Student: The target is a bacterial glyoxalase/bleomycin resistance protein/dioxygenase, with this sequence: MGSPFTTSGALSWHELTSNHCEDSITFYGEVFGWEFKTIHLGHGPYHIIENQGVAIGGITPNPCPKQTSHWTGYITVEDVDSVAIKAKSLGGELLYGPEDIPRVGRFCWIKDPQGAIIAAISYLKSAVDDDNKTV

The starting binder is a nanobody, numbered sequentially along its chain: QVQLQESGGGLVQPGGSLRLSCIASGRTSGIRSNGWFRQVPGKERTFVSGIDLFLDDTYYVNSVKGRFTISRDRAKNTVYLQMNSLKPEDTAVYYCAAVLPLFSGGYWGQGTQVTVSS

Predicted starting complex, target first:
Amino acid sequence: MGSPFTTSGALSWHELTSNHCEDSITFYGEVFGWEFKTIHLGHGPYHIIENQGVAIGGITPNPCPKQTSHWTGYITVEDVDSVAIKAKSLGGELLYGPEDIPRVGRFCWIKDPQGAIIAAISYLKSAVDDDNKTV
Amino acid sequence: QVQLQESGGGLVQPGGSLRLSCIASGRTSGIRSNGWFRQVPGKERTFVSGIDLFLDDTYYVNSVKGRFTISRDRAKNTVYLQMNSLKPEDTAVYYCAAVLPLFSGGYWGQGTQVTVSS
Repeated sequence: MGSPFTTSGALSWHELTSNHCEDSITFYGEVFGWEFKTIHLGHGPYHIIENQGVAIGGITPNPCPKQTSHWTGYITVEDVDSVAIKAKSLGGELLYGPEDIPRVGRFCWIKDPQGAIIAAISYLKSAVDDDNKTV
Repeated sequence: QVQLQESGGGLVQPGGSLRLSCIASGRTSGIRSNGWFRQVPGKERTFVSGIDLFLDDTYYVNSVKGRFTISRDRAKNTVYLQMNSLKPEDTAVYYCAAVLPLFSGGYWGQGTQVTVSS
């Protein structure tokens, strides 16, 4: 069984949009024993979530704090464009994309017919073979 | 990278109006959300209004509800804050913020001064 970044249908990245990132880091560090690596993108922090040295997600600040803090899951797929077409044909809505992320891959956000949100992502081989999810 | 530039601040009398603009440049595709915050000297930034661009939902702090309106122009990568019925307590430096998903974090502009006085 391959890594979640190459296994079609696997949940490979979990991104928390948080109203209070430092408090979230403390909470999830205590609850799940996760570790965090903060990277700086020249304009603000992104907190990579690591479990036993493996990057599994990130925490980013929420610029709309009246919106409740929430997680977004990313499902690995082989072809994001085909998934987007299929999701729409089954009553889903594309909230964003498909769109490329330089050096990472291609993604879209989907609202299912029941109103739940999930994302699909296809990773570039170089992003998977490298030290994954570090910028 | 994303750069945010606020404009539209100034001096206005109580009851007046201003329209703030937040123009995004650089890697602007995929901006998930924009927020407007304001800061009075000696105090922390506080939320004013925001828009989730994926869901097209808008949010307001209670003190500005009904007076301020957030909107967007997708073609110009611009988010606006229309500020009507301005009060002296709205005096602050107004900052635009943005977040993008996946390894992008949050971004802030440099701020624009709004002064409401007679």

Tutor: None of these binders has been made or tested, so every structure and binding effect is a prediction.

Student: The first trial pairs L55A with G105V. In the binder's CDR2, L55 rests on the target's L95 and I117, while G105 in CDR3 grazes its L41, P45, Y46 and T60. What happens?

Tutor: The variant is predicted to bind far worse, with no reliable pose, so the starting design stays. Alanine may give up hydrophobic contact, or valine may crowd the loop; the pair cannot separate these explanations.

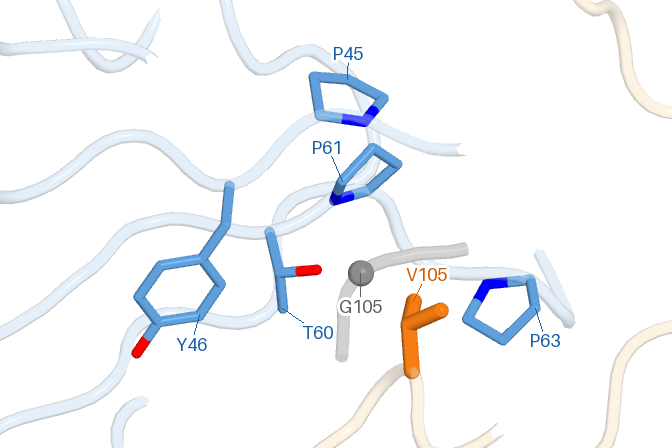
G105V beside target P45, Y46, T60, P61 and P63, with the old side chain gray, the new one orange and target residues blue. Each close-up shows one of several predicted models, with close polar atoms joined by dashes; the text follows the consensus of the predictions, so the two can differ.

Student: What about S33W, V99L and G106T? S33 in CDR1 and V99 in CDR3 both lie against target P63, and G106 brushes target H43 and G44.

Tutor: Predicted affinity increases, making this the best design so far. W33 covers target P63 and C64, L99 stays on P63, and T106 makes only glancing contact. Binder S104 gains a backbone hydrogen bond to target H43, though binder R32 loses its bond to H70. Larger nonpolar side chains plausibly cover the proline better, but no single mutation can take the credit.

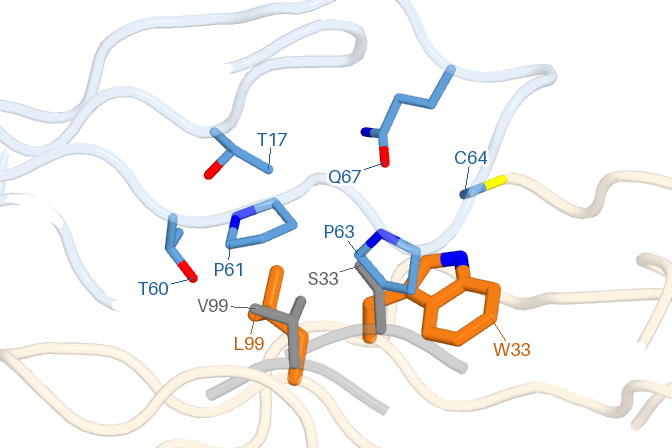
V99L and S33W with target T17, T60, P61, P63, C64 and Q67.

Student: On that design, D52 in CDR2 hydrogen-bonds to target Q67. How does D52E fare?

Tutor: It is expected to reduce affinity sharply and is dropped. E52 hardly reaches Q67. The charge is unchanged, so the extra methylene probably puts the carboxylate out of position.

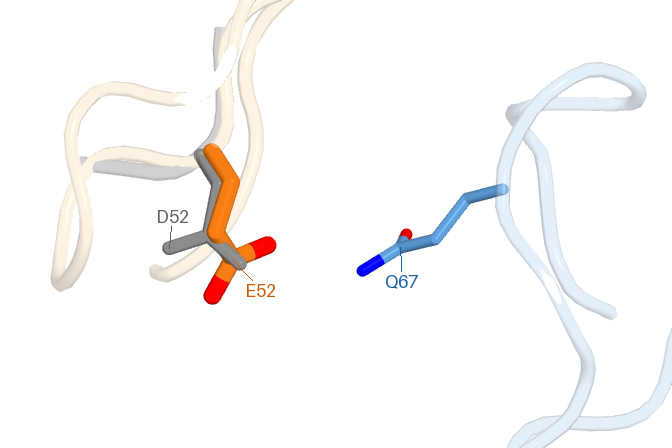
D52E beside target Q67.

Student: And D52T with P101A? That changes the same partner of Q67, plus a CDR3 proline lying on target F107.

Tutor: The modelled interface deteriorates greatly, so neither is kept. A101 touches target F107 and W109, but T52 only skims Q67, and binder F47, F54 and L55 each give up contact. The missing hydrogen bond is a suspect, although alanine could contribute.

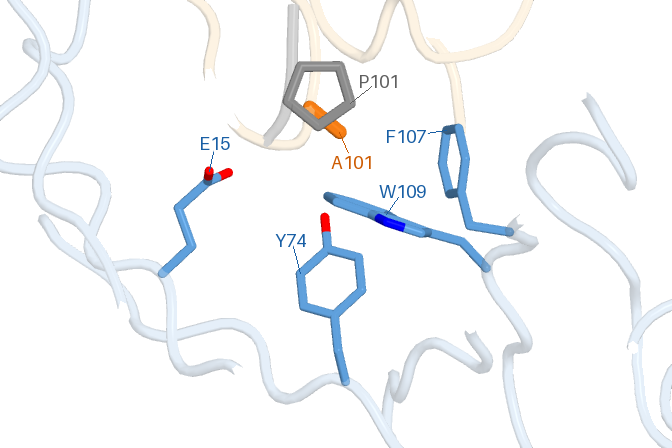
P101A with target E15, Y74, F107 and W109.

Student: Next come F54S and L99F. F54 in CDR2 sits on target L95 and W109, and L99 on P63.

Tutor: This pair is predicted to bind more weakly and is set aside. S54 touches L95 and hydrogen-bonds to its backbone but leaves W109, while F99 meets T60 as well as P63. Perhaps the new contacts cannot repay the loss of an aromatic ring against tryptophan, or F99 is too bulky.

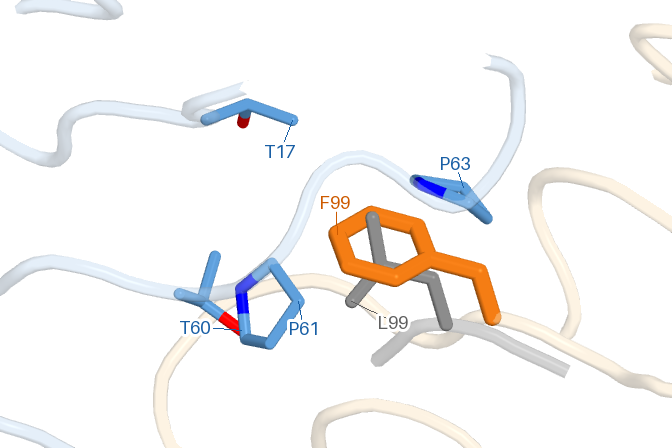
L99F with target T17, T60, P61 and P63.

Student: Suppose W33S and D52I go in together, replacing the ring on target P63 and C64 and the partner of Q67?

Tutor: Predicted affinity decreases steeply, no dependable pose emerges, and both are discarded. Serine offers less surface, and an isoleucine side chain cannot hydrogen-bond, so both may cost something.

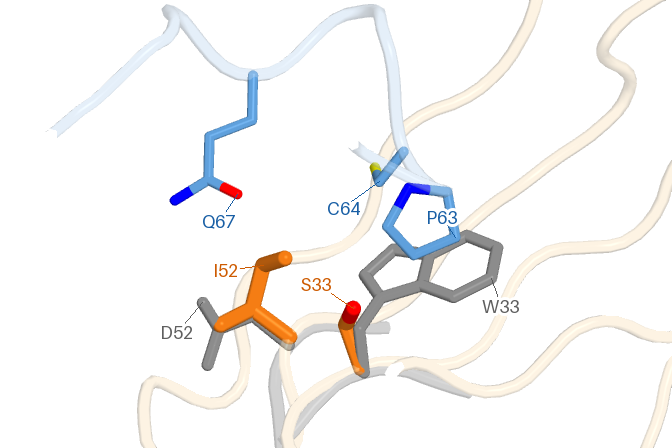
W33S and D52I with target P63, C64 and Q67.

Student: What of S29E, D52N and Y59I? S29 in CDR1 touches target Y96 and hydrogen-bonds to E99, D52 bonds to Q67, and Y59 in CDR2 lies along C64, K66 and Q67.

Tutor: The variant is predicted to bind much more weakly and is not retained. Its pose is uncertain, so I can only suggest causes: glutamate might repel target E99, while the other mutations disturb the binder's contacts around Q67.

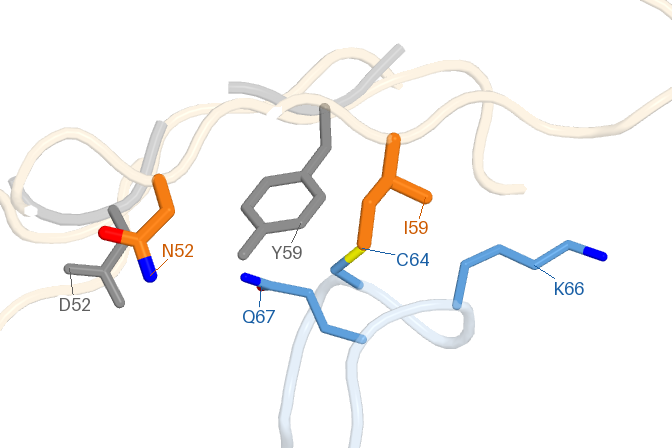
Y59I and D52N with target C64, K66 and Q67.

Student: F103 in CDR3 nestles against the target's W13, Y46, V104 and V135. What does F103G do?

Tutor: It is expected to enhance affinity, and becomes the best design so far. The ring's contacts disappear, as does the bond from binder S104 to target H43, but the backbone of G103 now hydrogen-bonds to target E15. Glycine's flexibility probably lets the loop settle against that carboxylate. A well-surrounded side chain is not necessarily a helpful one.

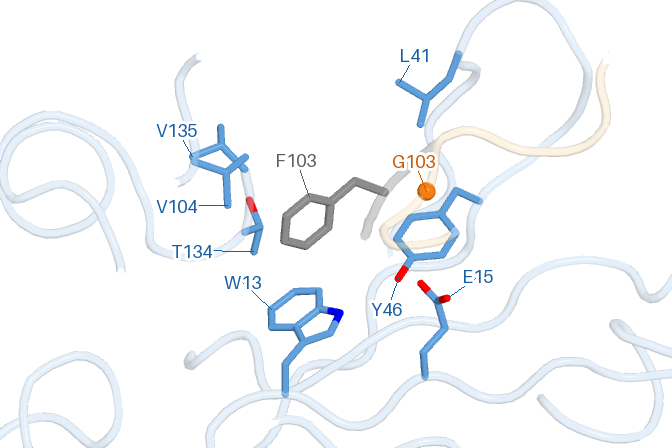
F103G with target W13, E15, L41, Y46, V104, T134 and V135.

Student: With G103 in place, how about Y59A, at the tyrosine spanning target C64, K66 and Q67?

Tutor: It is predicted to bind far worse, so tyrosine stays. A59 retains only K66 and the pose shifts, with CDR1 gaining contacts while binder F37, F47 and F54 lose some. The broad ring seems to help seat the nanobody on this target loop.

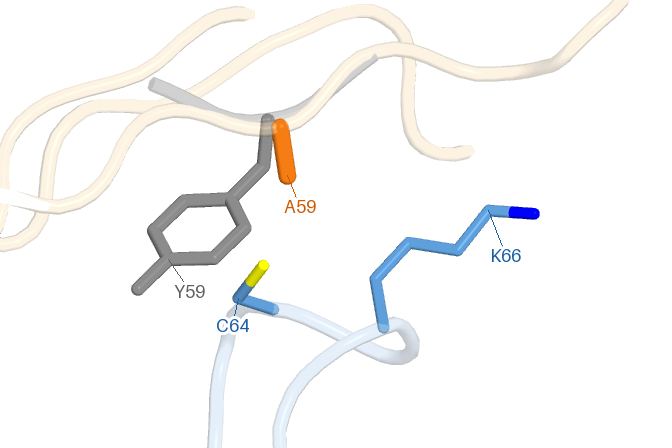
Y59A with target C64 and K66, the earlier binder overlaid on the variant's pose.

Student: Consider F54W, Y59W and S104M. F54 now touches target L95, W109 and I117, with a backbone hydrogen bond to K111. Y59 covers the same loop, and binder S104 has no steady partner.

Tutor: Predicted affinity is about unchanged, and the best design so far stands. W54 lies on target L95, Y96 and W109, W59 preserves the tyrosine's contacts, and M104 reaches target I101. Both aromatic positions appear to accept a larger ring. Binder D52 loses its bond to Q67, so either the gains offset that or the bond alone does not explain aspartate's value.

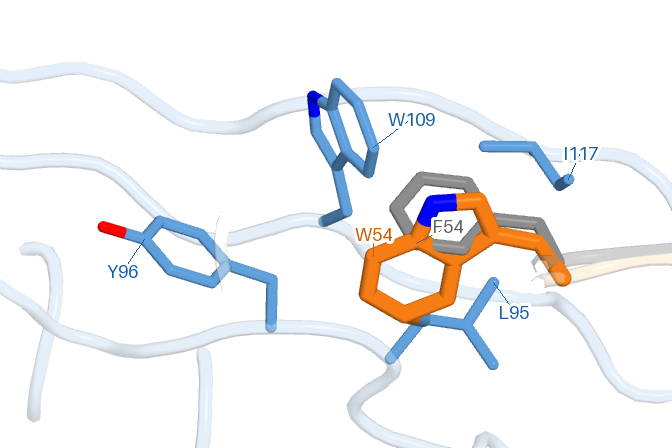
F54W with target L95, Y96, W109 and I117.

Student: What about R27T, Y59E and G103Q? R27 in CDR1 leans on target P102, Y59 on C64, K66 and Q67, and G103 bonds to E15.

Tutor: Together they are expected to reduce affinity greatly, yield no trustworthy pose, and are left out. Losing the ring at 59 fits the alanine result, though the other mutations may add to the damage.

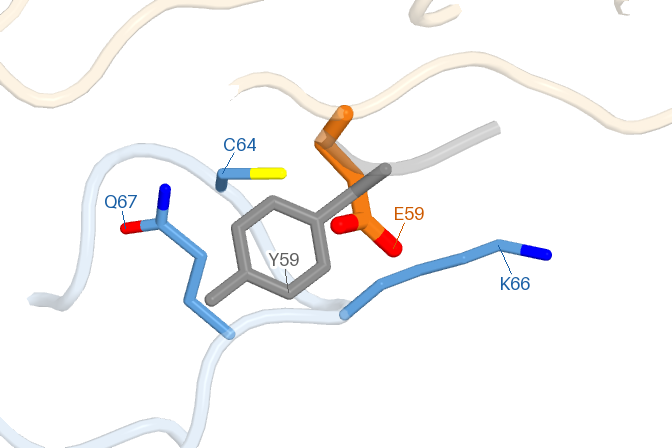
Y59E with target C64, K66 and Q67.

Student: And L99S by itself, where the leucine rests on target P63?

Tutor: The modelled interface deteriorates badly, so leucine remains. S99 still touches P63, but the binder's framework residue F37 no longer does. A small polar side chain probably covers the proline ring poorly, even while staying in contact.

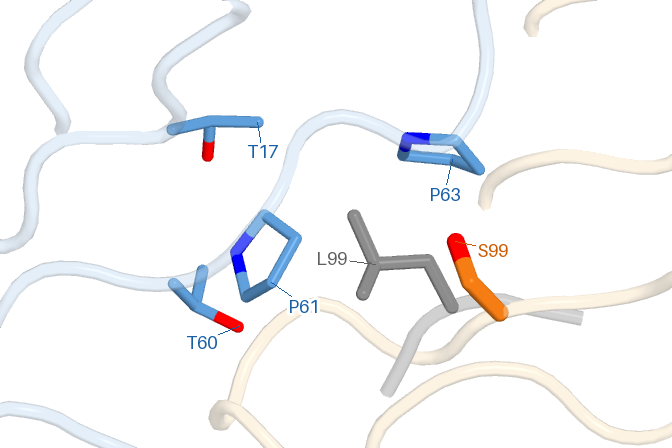
L99S with target T17, T60, P61 and P63.

Student: Now take G30W, F54V and P101R. G30 in CDR1 skims target Y96, F107 and W109, F54 lies on L95, W109 and I117, and binder P101 touches W109.

Tutor: This combination is predicted to bind far more weakly, lacks a credible pose, and goes no further. All three face the same largely hydrophobic patch. Tryptophan could crowd it, valine could leave a gap, and arginine could bury a charge.

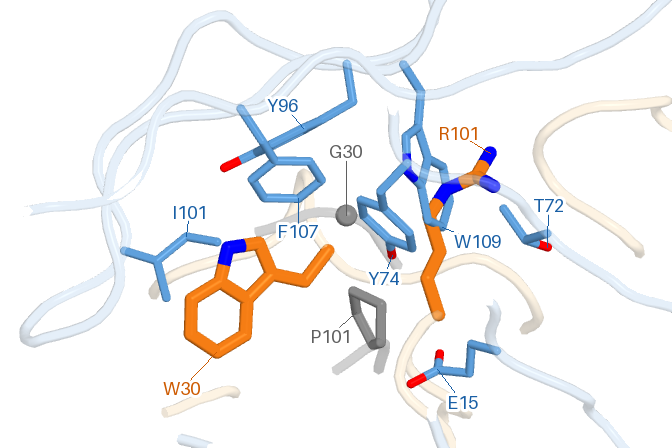
G30W and P101R with target E15, T72, Y74, Y96, I101, F107 and W109, the variant overlaid on the earlier design's pose.

Student: How do W33A, L99H and G103P fare? W33 and L99 share target P63, W33 also meets C64, and the backbone of G103 bonds to E15.

Tutor: Predicted affinity decreases markedly, and none is carried forward. A33 and H99 still touch P63, but C64 is released by position 33. Both P103 and its neighbor L102 lack the backbone bonds to target E15. Proline has no amide hydrogen and restricts the loop, which could explain that, though the changes around P63 may matter too.

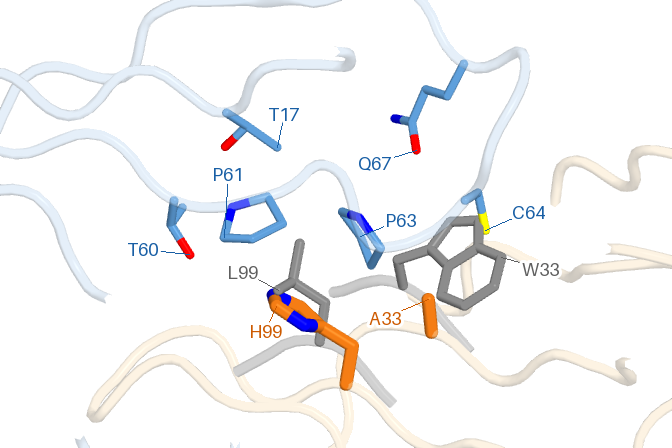
L99H and W33A with target T17, T60, P61, P63, C64 and Q67.

Student: What about D52N, Y59Q and P101Y? The old residues contact target Q67, the C64 to Q67 loop, and W109, respectively.

Tutor: The variant is predicted to bind much worse, with no convincing pose, and is dropped. It again changes the aspartate and removes the ring at 59, each costly in single mutations, so it says little about tyrosine at 101.

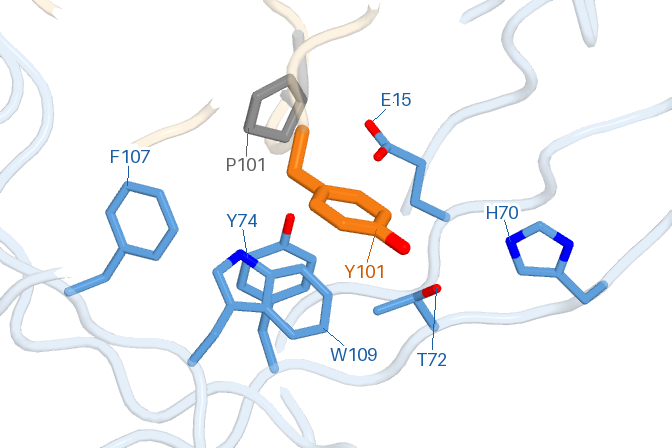
P101Y with target E15, H70, T72, Y74, F107 and W109.

Student: And P101V with S104G? Binder P101 rests on target W109, and S104 has no consistent contact.

Tutor: The modelled interface improves, giving a new best design so far. V101 lies on target F107, and G104 just brushes L41. Binder S29 gains contact with target E99 and I101 and hydrogen-bonds to the backbone of D100, although a few contacts elsewhere lapse. A more flexible CDR3 may fit better while valine keeps the site hydrophobic, but neither mutation appears alone.

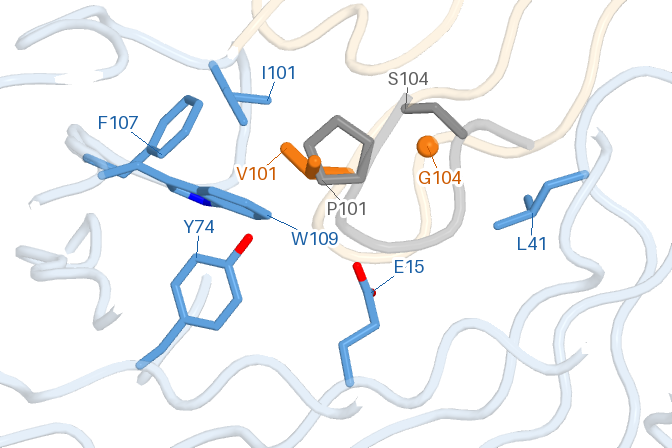
P101V and S104G with target E15, L41, Y74, I101, F107 and W109.

Student: From there, what do G30E and R32L do in CDR1? The backbone of G30 hydrogen-bonds to target Y96, while R32 bonds to H70 and lies against W109.

Tutor: They are expected to reduce affinity substantially, leaving no reliable pose, and are not kept. Glutamate may not fit where glycine approaches so closely, and leucine cannot reproduce arginine's hydrogen bond.

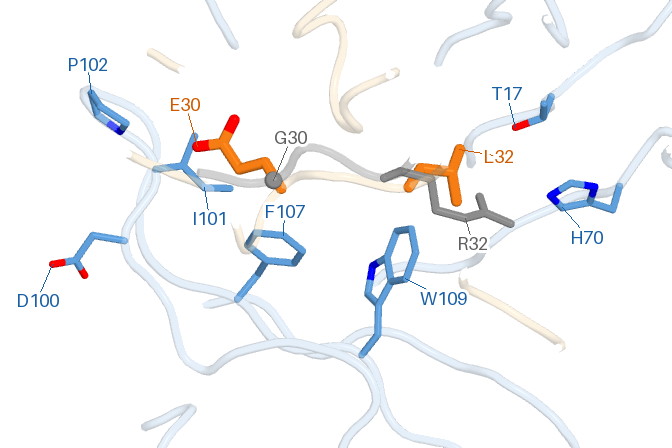
G30E and R32L with target T17, H70, D100, I101, P102, F107 and W109.

Student: F54 now sits among target Y96, F107 and W109. What about F54L?

Tutor: It is predicted to bind worse, so phenylalanine stays. L54 keeps W109 but trades Y96 and F107 for T72 and I117. Hydrophobicity alone seems insufficient, and a flat ring probably suits these aromatic neighbors better.

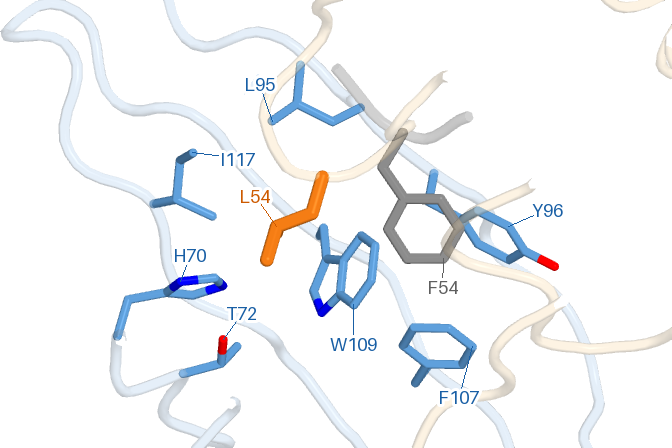
F54L with target H70, T72, L95, Y96, F107, W109 and I117.

Student: Which design is best overall?

Tutor: The one carrying S33W, V99L, P101V, F103G, S104G and G106T. It is predicted to bind far more tightly than the start, with a confidently modelled interface.

Its sequence is: QVQLQESGGGLVQPGGSLRLSCIASGRTSGIRWNGWFRQVPGKERTFVSGIDLFLDDTYYVNSVKGRFTISRDRAKNTVYLQMNSLKPEDTAVYYCAALLVLGGGTYWGQGTQVTVSS

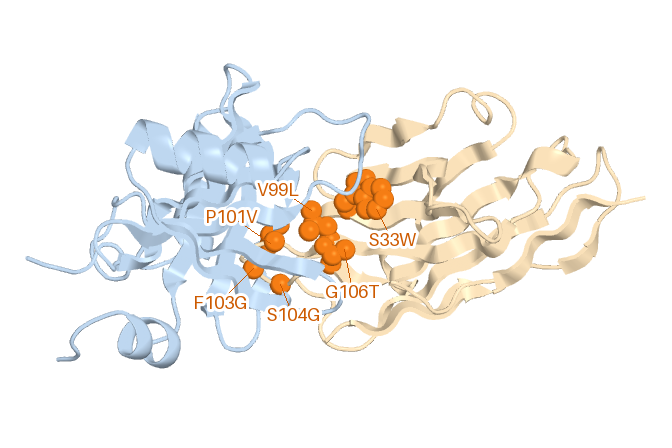
The final complex, with the target pale blue, the binder pale orange and side chains that differ from the start as orange spheres.

Student: So what does this target want from a binder?

Tutor: Along the target loop from P63 to Q67, the predictions favor broad nonpolar cover from binder W33 and L99, supported by framework F47, plus an aromatic ring at 59 and aspartate at 52. Against target Y96, F107 and W109, they favor a ring at 54, with valine at 101 and the original G30 and R32 alongside.

In CDR3, binder L102 lies among target W13, Y74, I101, F107 and I121, though no trial mutates it. Its backbone and that of G103 bond to target E15, and the favored loop has glycine at both 103 and 104.

The predictions argue against lengthening D52, shrinking Y59, putting serine at 99, swapping F54 for leucine or restoring phenylalanine at 103. Bulk or charge at 30 and proline at 103 also look risky, although that evidence comes only from combined mutations.